# Designing a minibinder for microsomal glutathione S-transferase 1

The target is microsomal glutathione S-transferase 1 from Neoptera.

Target sequence: MMAQAVHSSVVLSLDNEVLRSLLVNSSVLVLKMLFMSNLTGLKRLKYKAFNNEEDAKPRHVKPQVNENVERVRRAHLNDVENIPLFFVIGSIYTLTNPTVYFAKSLFLAYTLARVGHTIVYAFAPIPQPARLLCWMVGYGITGYMAVVSLLNFI

Starting binder: LAEEVAEVIGEIFAVQGDSPQKIAKVVEKAGKVVKKIIKKYSDDFSDEEIDIIVEPFKLGLTAVLSA

The two are predicted to dock like this:
């Protein structure tokens, strides 16, 4: 009873360094994703580039596709496709009792890879393979955690 | 520039959980590297606009490294 109570408190508390790191990295990533929506909207206004007629008419322009807006949209869609997987598997991976430094380094590397992906896709269109490499690092980390978690719980 | 990126990435991983003073120095260096990247590969942003973009990056990095 006492051991279970202590274990449950440690797992659910900020005393769990792996969980704390996951929660901070995840919060930063959520804020980054929310920013992508705002950035898309700001760029639509800046370039007067609305894909839909109902948005373009009130601003006295015709619908158009602008590459500067579309890059942000594609970066944001890539976030939506990849980052939620990290939230799910990172939470599960925390339960496999990884070493603290290694787990924190994986989460940090993931966050840096996703921020790097946004920088090279939305802010500084660096020639390939820069964007691919950022994506591959994040994809590889997510895949690693999934394999380790699967093997620990089957 | 590639060398600077690699160097700062190494410093970021090494400074995890260190003193706030050491974390702040690495975060400032990382912010300067990000600014150089944006300036090299984009003409869309003034220095002031880049500084605005870099500040949330520095805040998020500080939070992650302090956890």
């Amino acid at each position: 009873m006492m051991a279970q109570a202590v274990h449950s408190s440690v797992v659910l508390s900020l005393d769990n360094e792996v969980l704390r790191s996951l929660l901070v990295n995840s919060s930063v990533l959520v804020l980054k994703m929310l920013f992508m929506s705002n950035l898309t909207g700001l760029k639509r206004l800046k370039y007067k580039a609305f894909n839909n007629e109902e948005d373009a008419k009130p601003r006295h322009v015709k619908p158009q596709v602008n590459e500067n807006v579309e890059r942000v949209r594609r970066a944001h869609l890539n976030d939506v496709e990849n980052i939620p997987l990290f939230f799910v598997i990172g939470s599960i991976y925390t339960l496999t009792n990884p070493t603290v430094y290694f787990a924190k380094s994986l989460f940090l590397a993931y966050t840096l890879a996703r921020v790097g992906h946004t920088i090279v896709y939305a802010f500084a269109p660096i020639p390939q393979p820069a964007r691919l490499l950022c994506w591959m690092v994040g994809y590889g980390i997510t895949g690693y955690m999934a394999v380790v978690s699967l093997l620990n719980f089957i | 520039l590639a060398e600077e990126v690699a160097e700062v990435i190494g410093e970021i991983f090494a400074v995890q959980g260190d003193s706030p003073q050491k974390i702040a120095k690495v975060v400032e260096k990382a912010g300067k590297v990000v600014k150089k990247i944006i300036k090299k590969y984009s003409d869309d942003f003034s220095d002031e606009e880049i500084d605005i973009i870099v500040e949330p990056f520095k805040l998020g990095l500080t939070a992650v490294l302090s956890a």

All structures and binding outcomes here are computed predictions, and none has been confirmed by measurement.

## The binder's third helix and the loop before it

Is a candidate with the binder changes Phe57Leu and Leu61Phe predicted to bind more strongly or more weakly than the starting design?

Result: Neither; predicted binding is about equal. Leu57 keeps the contact with target Val115, while Phe61 fills out a marginal contact, reaching target Leu108, Thr111, Leu112 and Val115. Binder Ala67 gains a backbone hydrogen bond to target Lys104, but binder Val64 loses target Leu108. The start remains the working design.

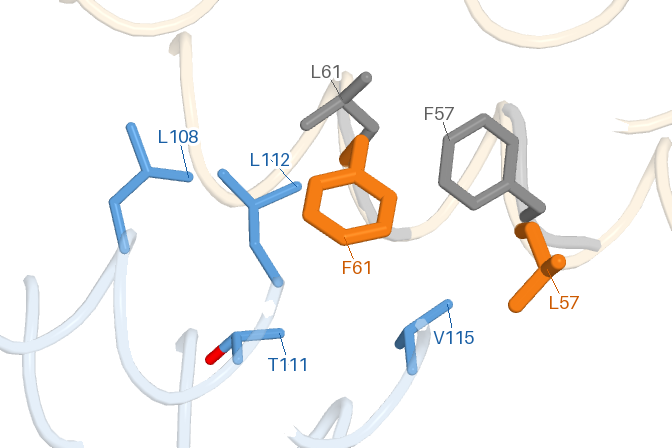
Leu61Phe and Phe57Leu by target Leu108, Thr111, Leu112 and Val115, with old side chains gray, new ones orange and target residues blue. Each close-up shows one of several predicted models, with close polar atoms joined by dashes; a bond that most other predictions lack is treated as absent in the text.

Would you expect Tyr41His and Val64Thr to help the binder engage the target?

Result: No, they are predicted to hinder it. On the second helix, His41 keeps target Ala124 and Ile126 but loses Pro127. Thr64 keeps target Asn25 but loses Leu108, perhaps because a polar hydroxyl suits that leucine poorly. Neither change is kept.

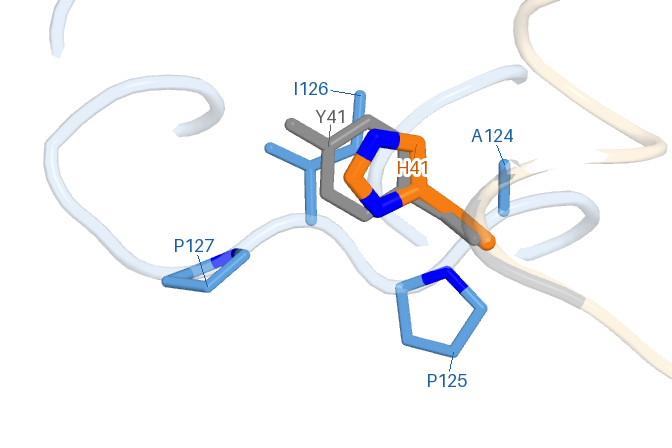
Tyr41His beside target Ala124, Pro125, Ile126 and Pro127.

Would Phe45Tyr and Pro56Phe make predicted binding worse or better?

Result: Better. Loop residue Tyr45 still rests on target Phe123, and adds packing against Lys43 and hydrogen bonds to Lys43 and the Ala122 backbone. Phe56 reaches target Phe35, where proline had no steady contact. Binder Asp44 also gains a salt bridge to target Lys43, and binder Ala67 a backbone hydrogen bond to target Lys104. Either change could be responsible, and both enter the working design.

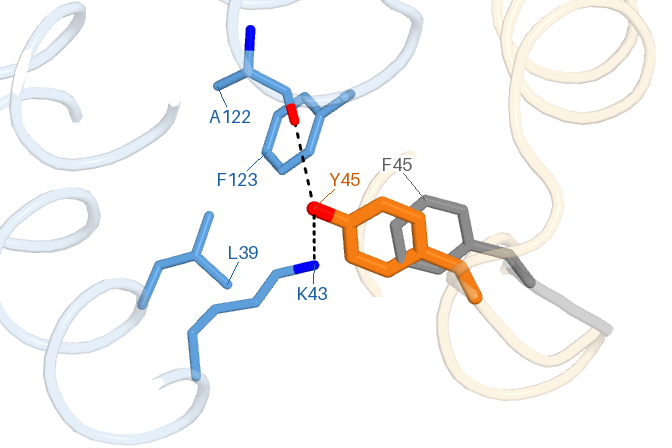
Phe45Tyr among target Leu39, Lys43, Ala122 and Phe123.

## The first two helices and their loops

Assume Phe13Leu, Ile23Lys and Tyr41Asp are introduced. Is binding predicted to drop?

Result: Yes, sharply. On the first helix, Phe13 covers target Ser105, Leu108, Ala109 and Leu112, whereas Leu13 reaches only Leu108. Asp41 loses target Pro127 and sets a charge beside nonpolar Ala124 and Ile126. Both plausibly hurt; position 23 has no steady contact either way. The candidate is dropped.

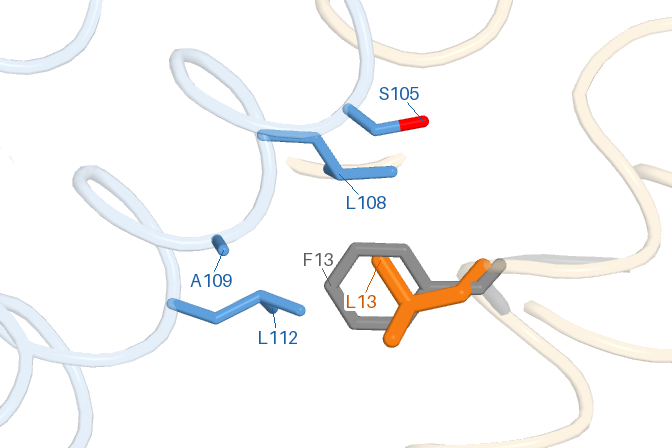
Phe13Leu beside target Ser105, Leu108, Ala109 and Leu112.

Suppose the binder takes Phe13Leu, Tyr41Phe and Tyr45Leu. What happens to its binding?

Result: It is predicted to weaken. Leu13 again packs only against target Leu108, despite a backbone hydrogen bond to Tyr101. Phe41 preserves tyrosine's contacts, but Leu45 gives up target Lys43 and Ala122, and binder Ala67 loses its hydrogen bond. The missing rings at 13 and 45 are the likelier causes. Nothing carries forward.

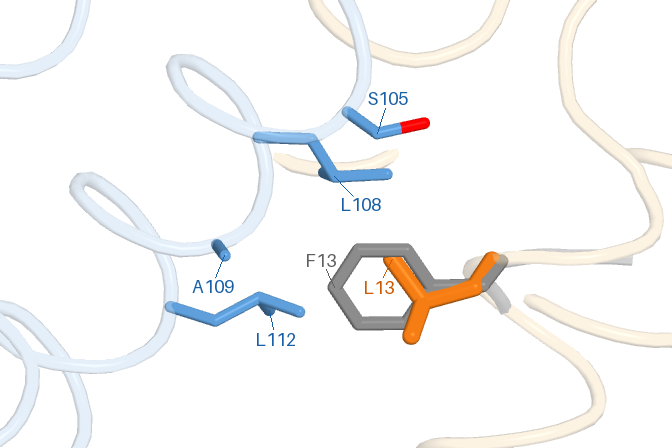
Phe13Leu with target Ser105, Leu108, Ala109 and Leu112.

Is it true that Gln16Asp, Tyr45Arg and Leu65Ala would impair recognition of the target?

Result: True, and the predicted loss is large. Loop residue Asp16 lacks glutamine's hydrogen bond to target Ser105, and neither it nor Ala65 holds target Leu108. The binder adopts a different pose, with Arg45 at target Tyr144 and Val148. Arginine may be unwelcome beside the positive target Lys43. The working design stands.

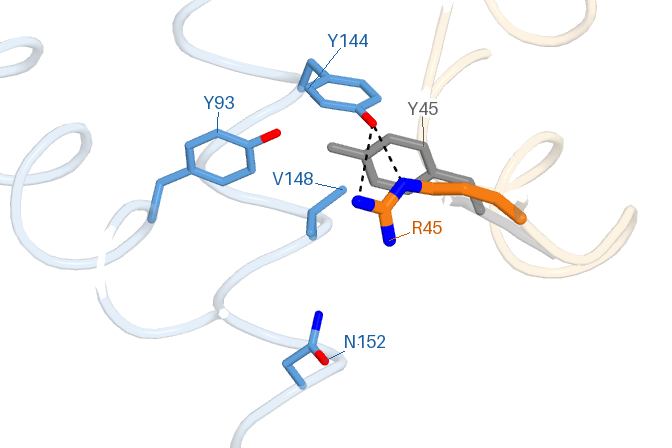
Tyr45Arg near target Tyr93, Tyr144, Val148 and Asn152, with the old binder laid onto the new pose.

Is a candidate with Ala2Pro, Tyr41His and Asp43Glu a stronger or a weaker binder than the working design?

Result: A stronger one, by prediction. The contacts do not explain why: positions 2 and 43 make no steady contact before or after, His41 loses target Pro127, and binder Tyr45 loses its bond to target Ala122. All three changes join the working design. Since His41 is tolerated here, Val64Thr becomes the likelier cause of their earlier joint setback.

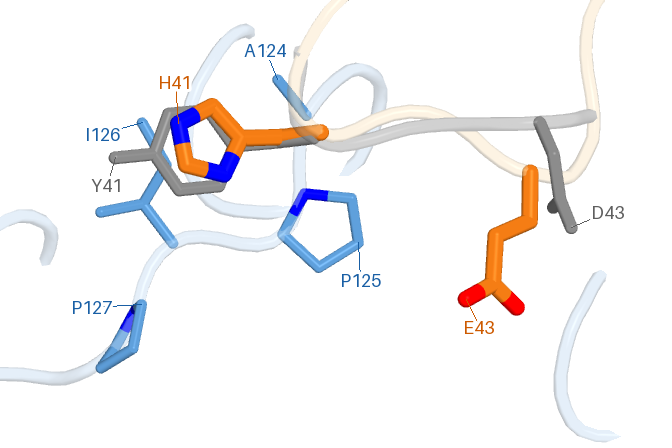
Tyr41His and Asp43Glu, with target Ala124, Pro125, Ile126 and Pro127.

## Contacts along the second and third helices

Would you expect Ser42Ile and Val64Ile to help engagement?

Result: No, predicted binding is far weaker. Ile64 adds target Thr111 to valine's contacts with Asn25, Val28 and Leu108, while Ile42 loses serine's light touch on target Phe123. Elsewhere, binder Ile12, Asp44 and Phe56 lose target Leu112, Asn68 and Phe35, respectively. Extra bulk may disturb the overall fit, and both changes are discarded.

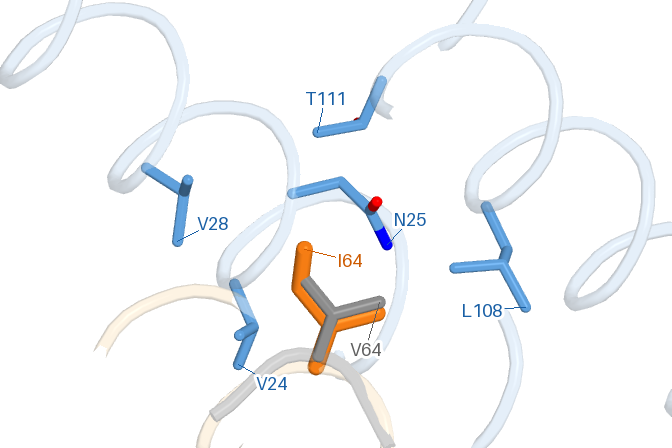
Val64Ile among target Val24, Asn25, Val28, Leu108 and Thr111.

Would Ile38Asp, Tyr45Val and Ala63Met make predicted binding worse or better?

Result: Much worse. The candidate has no reliable modelled placement, so its contacts are unknown. In the working design, Ile38 and Tyr45 both lie against target Phe123, and Ala63 only grazes target Val24 and Val28. A charge and a smaller side chain may together undo the grip on Phe123. None is kept.

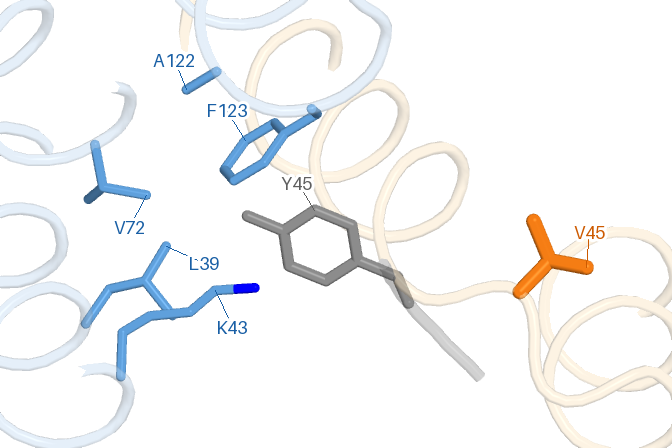
Tyr45Val near target Leu39, Lys43, Val72, Ala122 and Phe123, with the variant laid onto the earlier design's pose.

Assume Ile37Met, Ile53Leu and Phe57Gln are made. Is binding predicted to drop?

Result: Yes. Met37 stays marginal, like isoleucine, and Leu53 adds target Phe35 to its Phe123 contact. Binder Tyr45 regains its bond to target Ala122. Polar Gln57, however, only brushes target Val115, which both phenylalanine and leucine cover, making it the likeliest cause. The working design is unchanged.

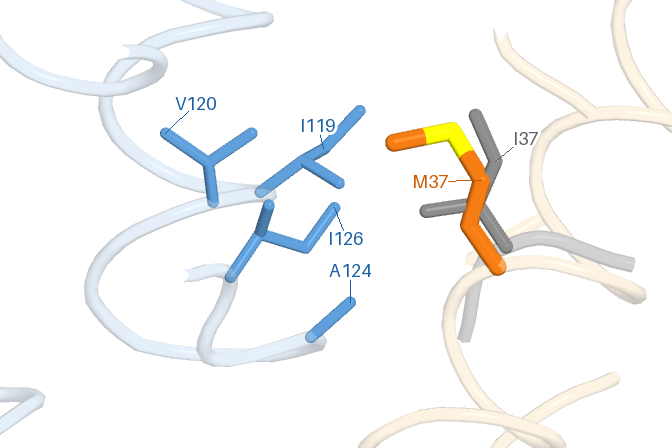
Ile37Met beside target Ile119, Val120, Ala124 and Ile126.

## The two connecting loops and nearby helix positions

Suppose Gln16Ile, Tyr45Leu and Ala63Leu are introduced. What happens to binding?

Result: It is expected to weaken. Ile16 trades the hydrogen bond to target Ser105 for packing across Tyr101, Lys104, Ser105 and Leu108, and Leu63 settles against target Val28. But Leu45 loses target Lys43, and binder Phe56 loses target Phe35. The new packing apparently cannot compensate, and the candidate is set aside.

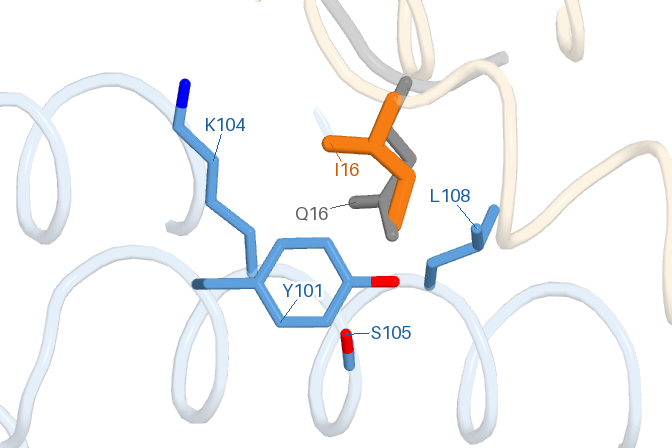
Gln16Ile beside target Tyr101, Lys104, Ser105 and Leu108.

Is it true that Tyr45Phe and Phe56Leu would impair recognition?

Result: Not true; predicted recognition holds steady. Phe45 loses the hydrogen bond to target Lys43 but packs against Leu39, Lys43 and Phe123, while binder Asp44 gains a backbone hydrogen bond to that lysine. Leu56 still meets target Phe35. This suggests that the ring at 45 matters more than its hydroxyl. The working design keeps Tyr45 and Phe56.

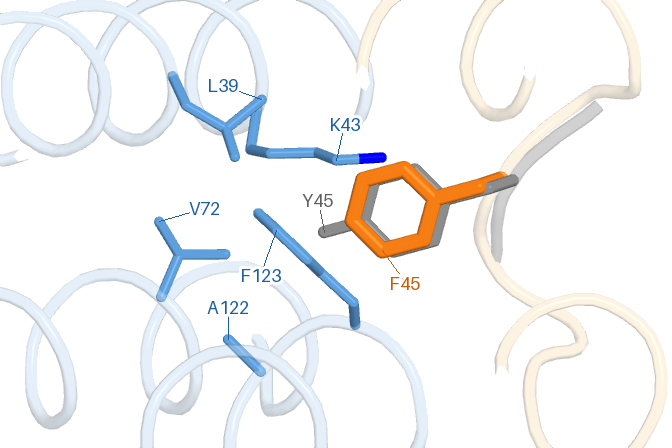
Tyr45Phe among target Leu39, Lys43, Val72, Ala122 and Phe123.

Do Gln16Phe and Leu61Ile give a stronger or a weaker binder?

Result: Neither; the two designs are predicted to bind about equally. Phe16 packs against target Lys104 and Leu108 without bonding to Ser105, so that bond seems replaceable. Ile61 firms up a contact with target Leu112. Binder Phe56 gains target Leu31 and Lys32, and binder Tyr45 bonds to target Ala122, while binder Asp44 loses target Asn68. Neither change is adopted.

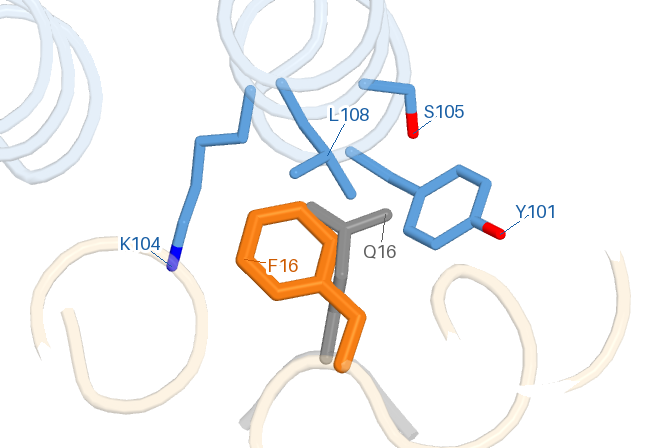
Gln16Phe beside target Tyr101, Lys104, Ser105 and Leu108.

Would you expect Ile12Val, Tyr45Ile and Glu49Arg to help engagement?

Result: No, they are predicted to hinder it greatly. The shorter Val12 keeps target Leu108 but loses Leu112, and Ile45 retains only target Phe123. Arg49 brings a positive charge close to target Lys46, probably causing repulsion. Binder Asp44 also loses target Lys43, Tyr47 and Asn68. The candidate is dropped.

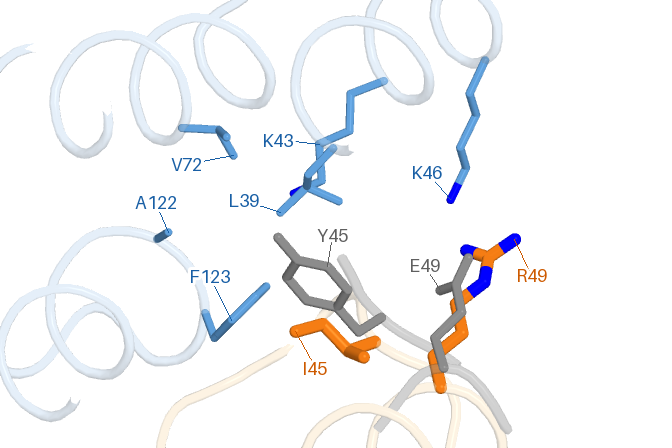
Tyr45Ile and Glu49Arg near target Leu39, Lys43, Lys46, Val72, Ala122 and Phe123.

Would Phe13Leu and Tyr45Asp make predicted binding worse or better?

Result: Far worse. Leu13 again narrows its packing to target Leu108, with a backbone hydrogen bond to Tyr101. Asp45 forms salt bridges with target Lys43 and Lys46 but abandons Phe123, and binder Asp44 loses its own salt bridge and target Asn68. Charge pairing seems a poor exchange for the aromatic packing lost at the two positions. Neither change is kept.

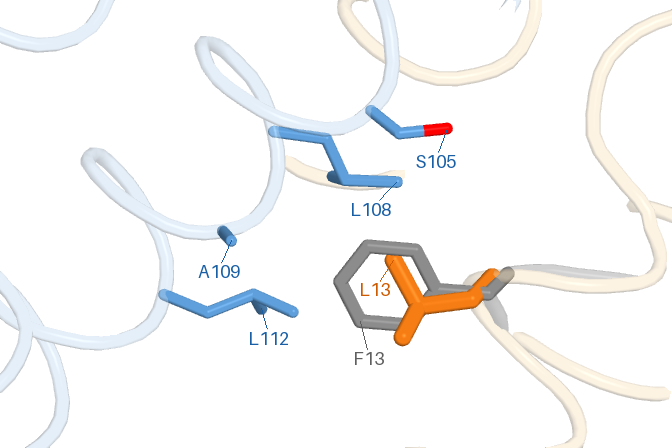
Phe13Leu against target Ser105, Leu108, Ala109 and Leu112.

Assume Val34Ala, Glu49Phe and Phe56Val are introduced. Is binding predicted to drop?

Result: Yes. Ala34 and Val56 lose target Ile119 and Phe35, respectively, probably because they are too short. Phe49 gains target Leu39, binder Ile53 picks up target Phe35, and binder Tyr45 bonds to target Ala122, though binder Asp44 loses target Asn68. The gains seem insufficient, and the working design stays.

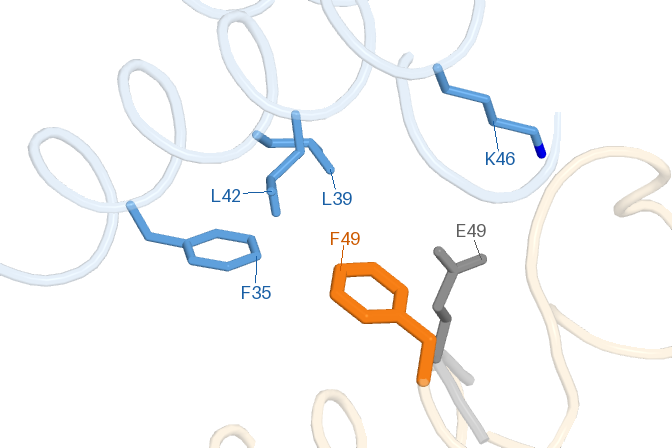
Glu49Phe near target Phe35, Leu39, Leu42 and Lys46.

## What the target wants from a binder

The best design carries Ala2Pro, Tyr41His, Asp43Glu, Phe45Tyr and Pro56Phe. It is predicted to bind far better than the start, with a confidently modelled interface.

Final binder: LPEEVAEVIGEIFAVQGDSPQKIAKVVEKAGKVVKKIIKKHSEDYSDEEIDIIVEFFKLGLTAVLSA

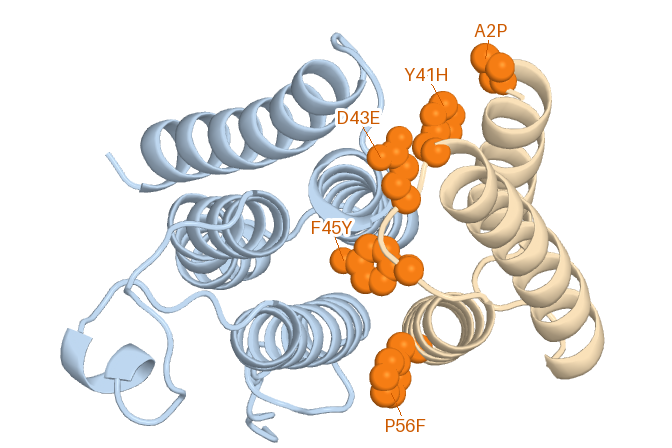
The final complex, with the target pale blue, the binder pale orange and side chains that differ from the start as orange spheres.

Every candidate combines changes, so preferences at single positions are inferences. The predictions favor broad nonpolar coverage of the target's helices. Binder Ile12, Phe13, Val64 and Leu65 gather around target Leu108, with Gln16 or phenylalanine alongside. Binder Val34 covers target Ile119, and binder Ile38 and Ile53 meet target Phe123. Phenylalanine or leucine suits binder positions 56 and 57, facing target Phe35 and Val115.

They also favor an aromatic ring at binder position 45, between target Lys43 and Phe123, with binder Asp44 pairing with that lysine. Histidine serves at binder position 41, against target Ala124 and Ile126.

The predictions argue against leucine at binder position 13, nonaromatic residues at 45, and shorter side chains that lose contact at 12, 34, 56 or 65. They likewise disfavor polar replacements at 38, 57 or 64 and positive charge near target Lys43 and Lys46. Added bulk is no reliable gain when existing contacts loosen elsewhere.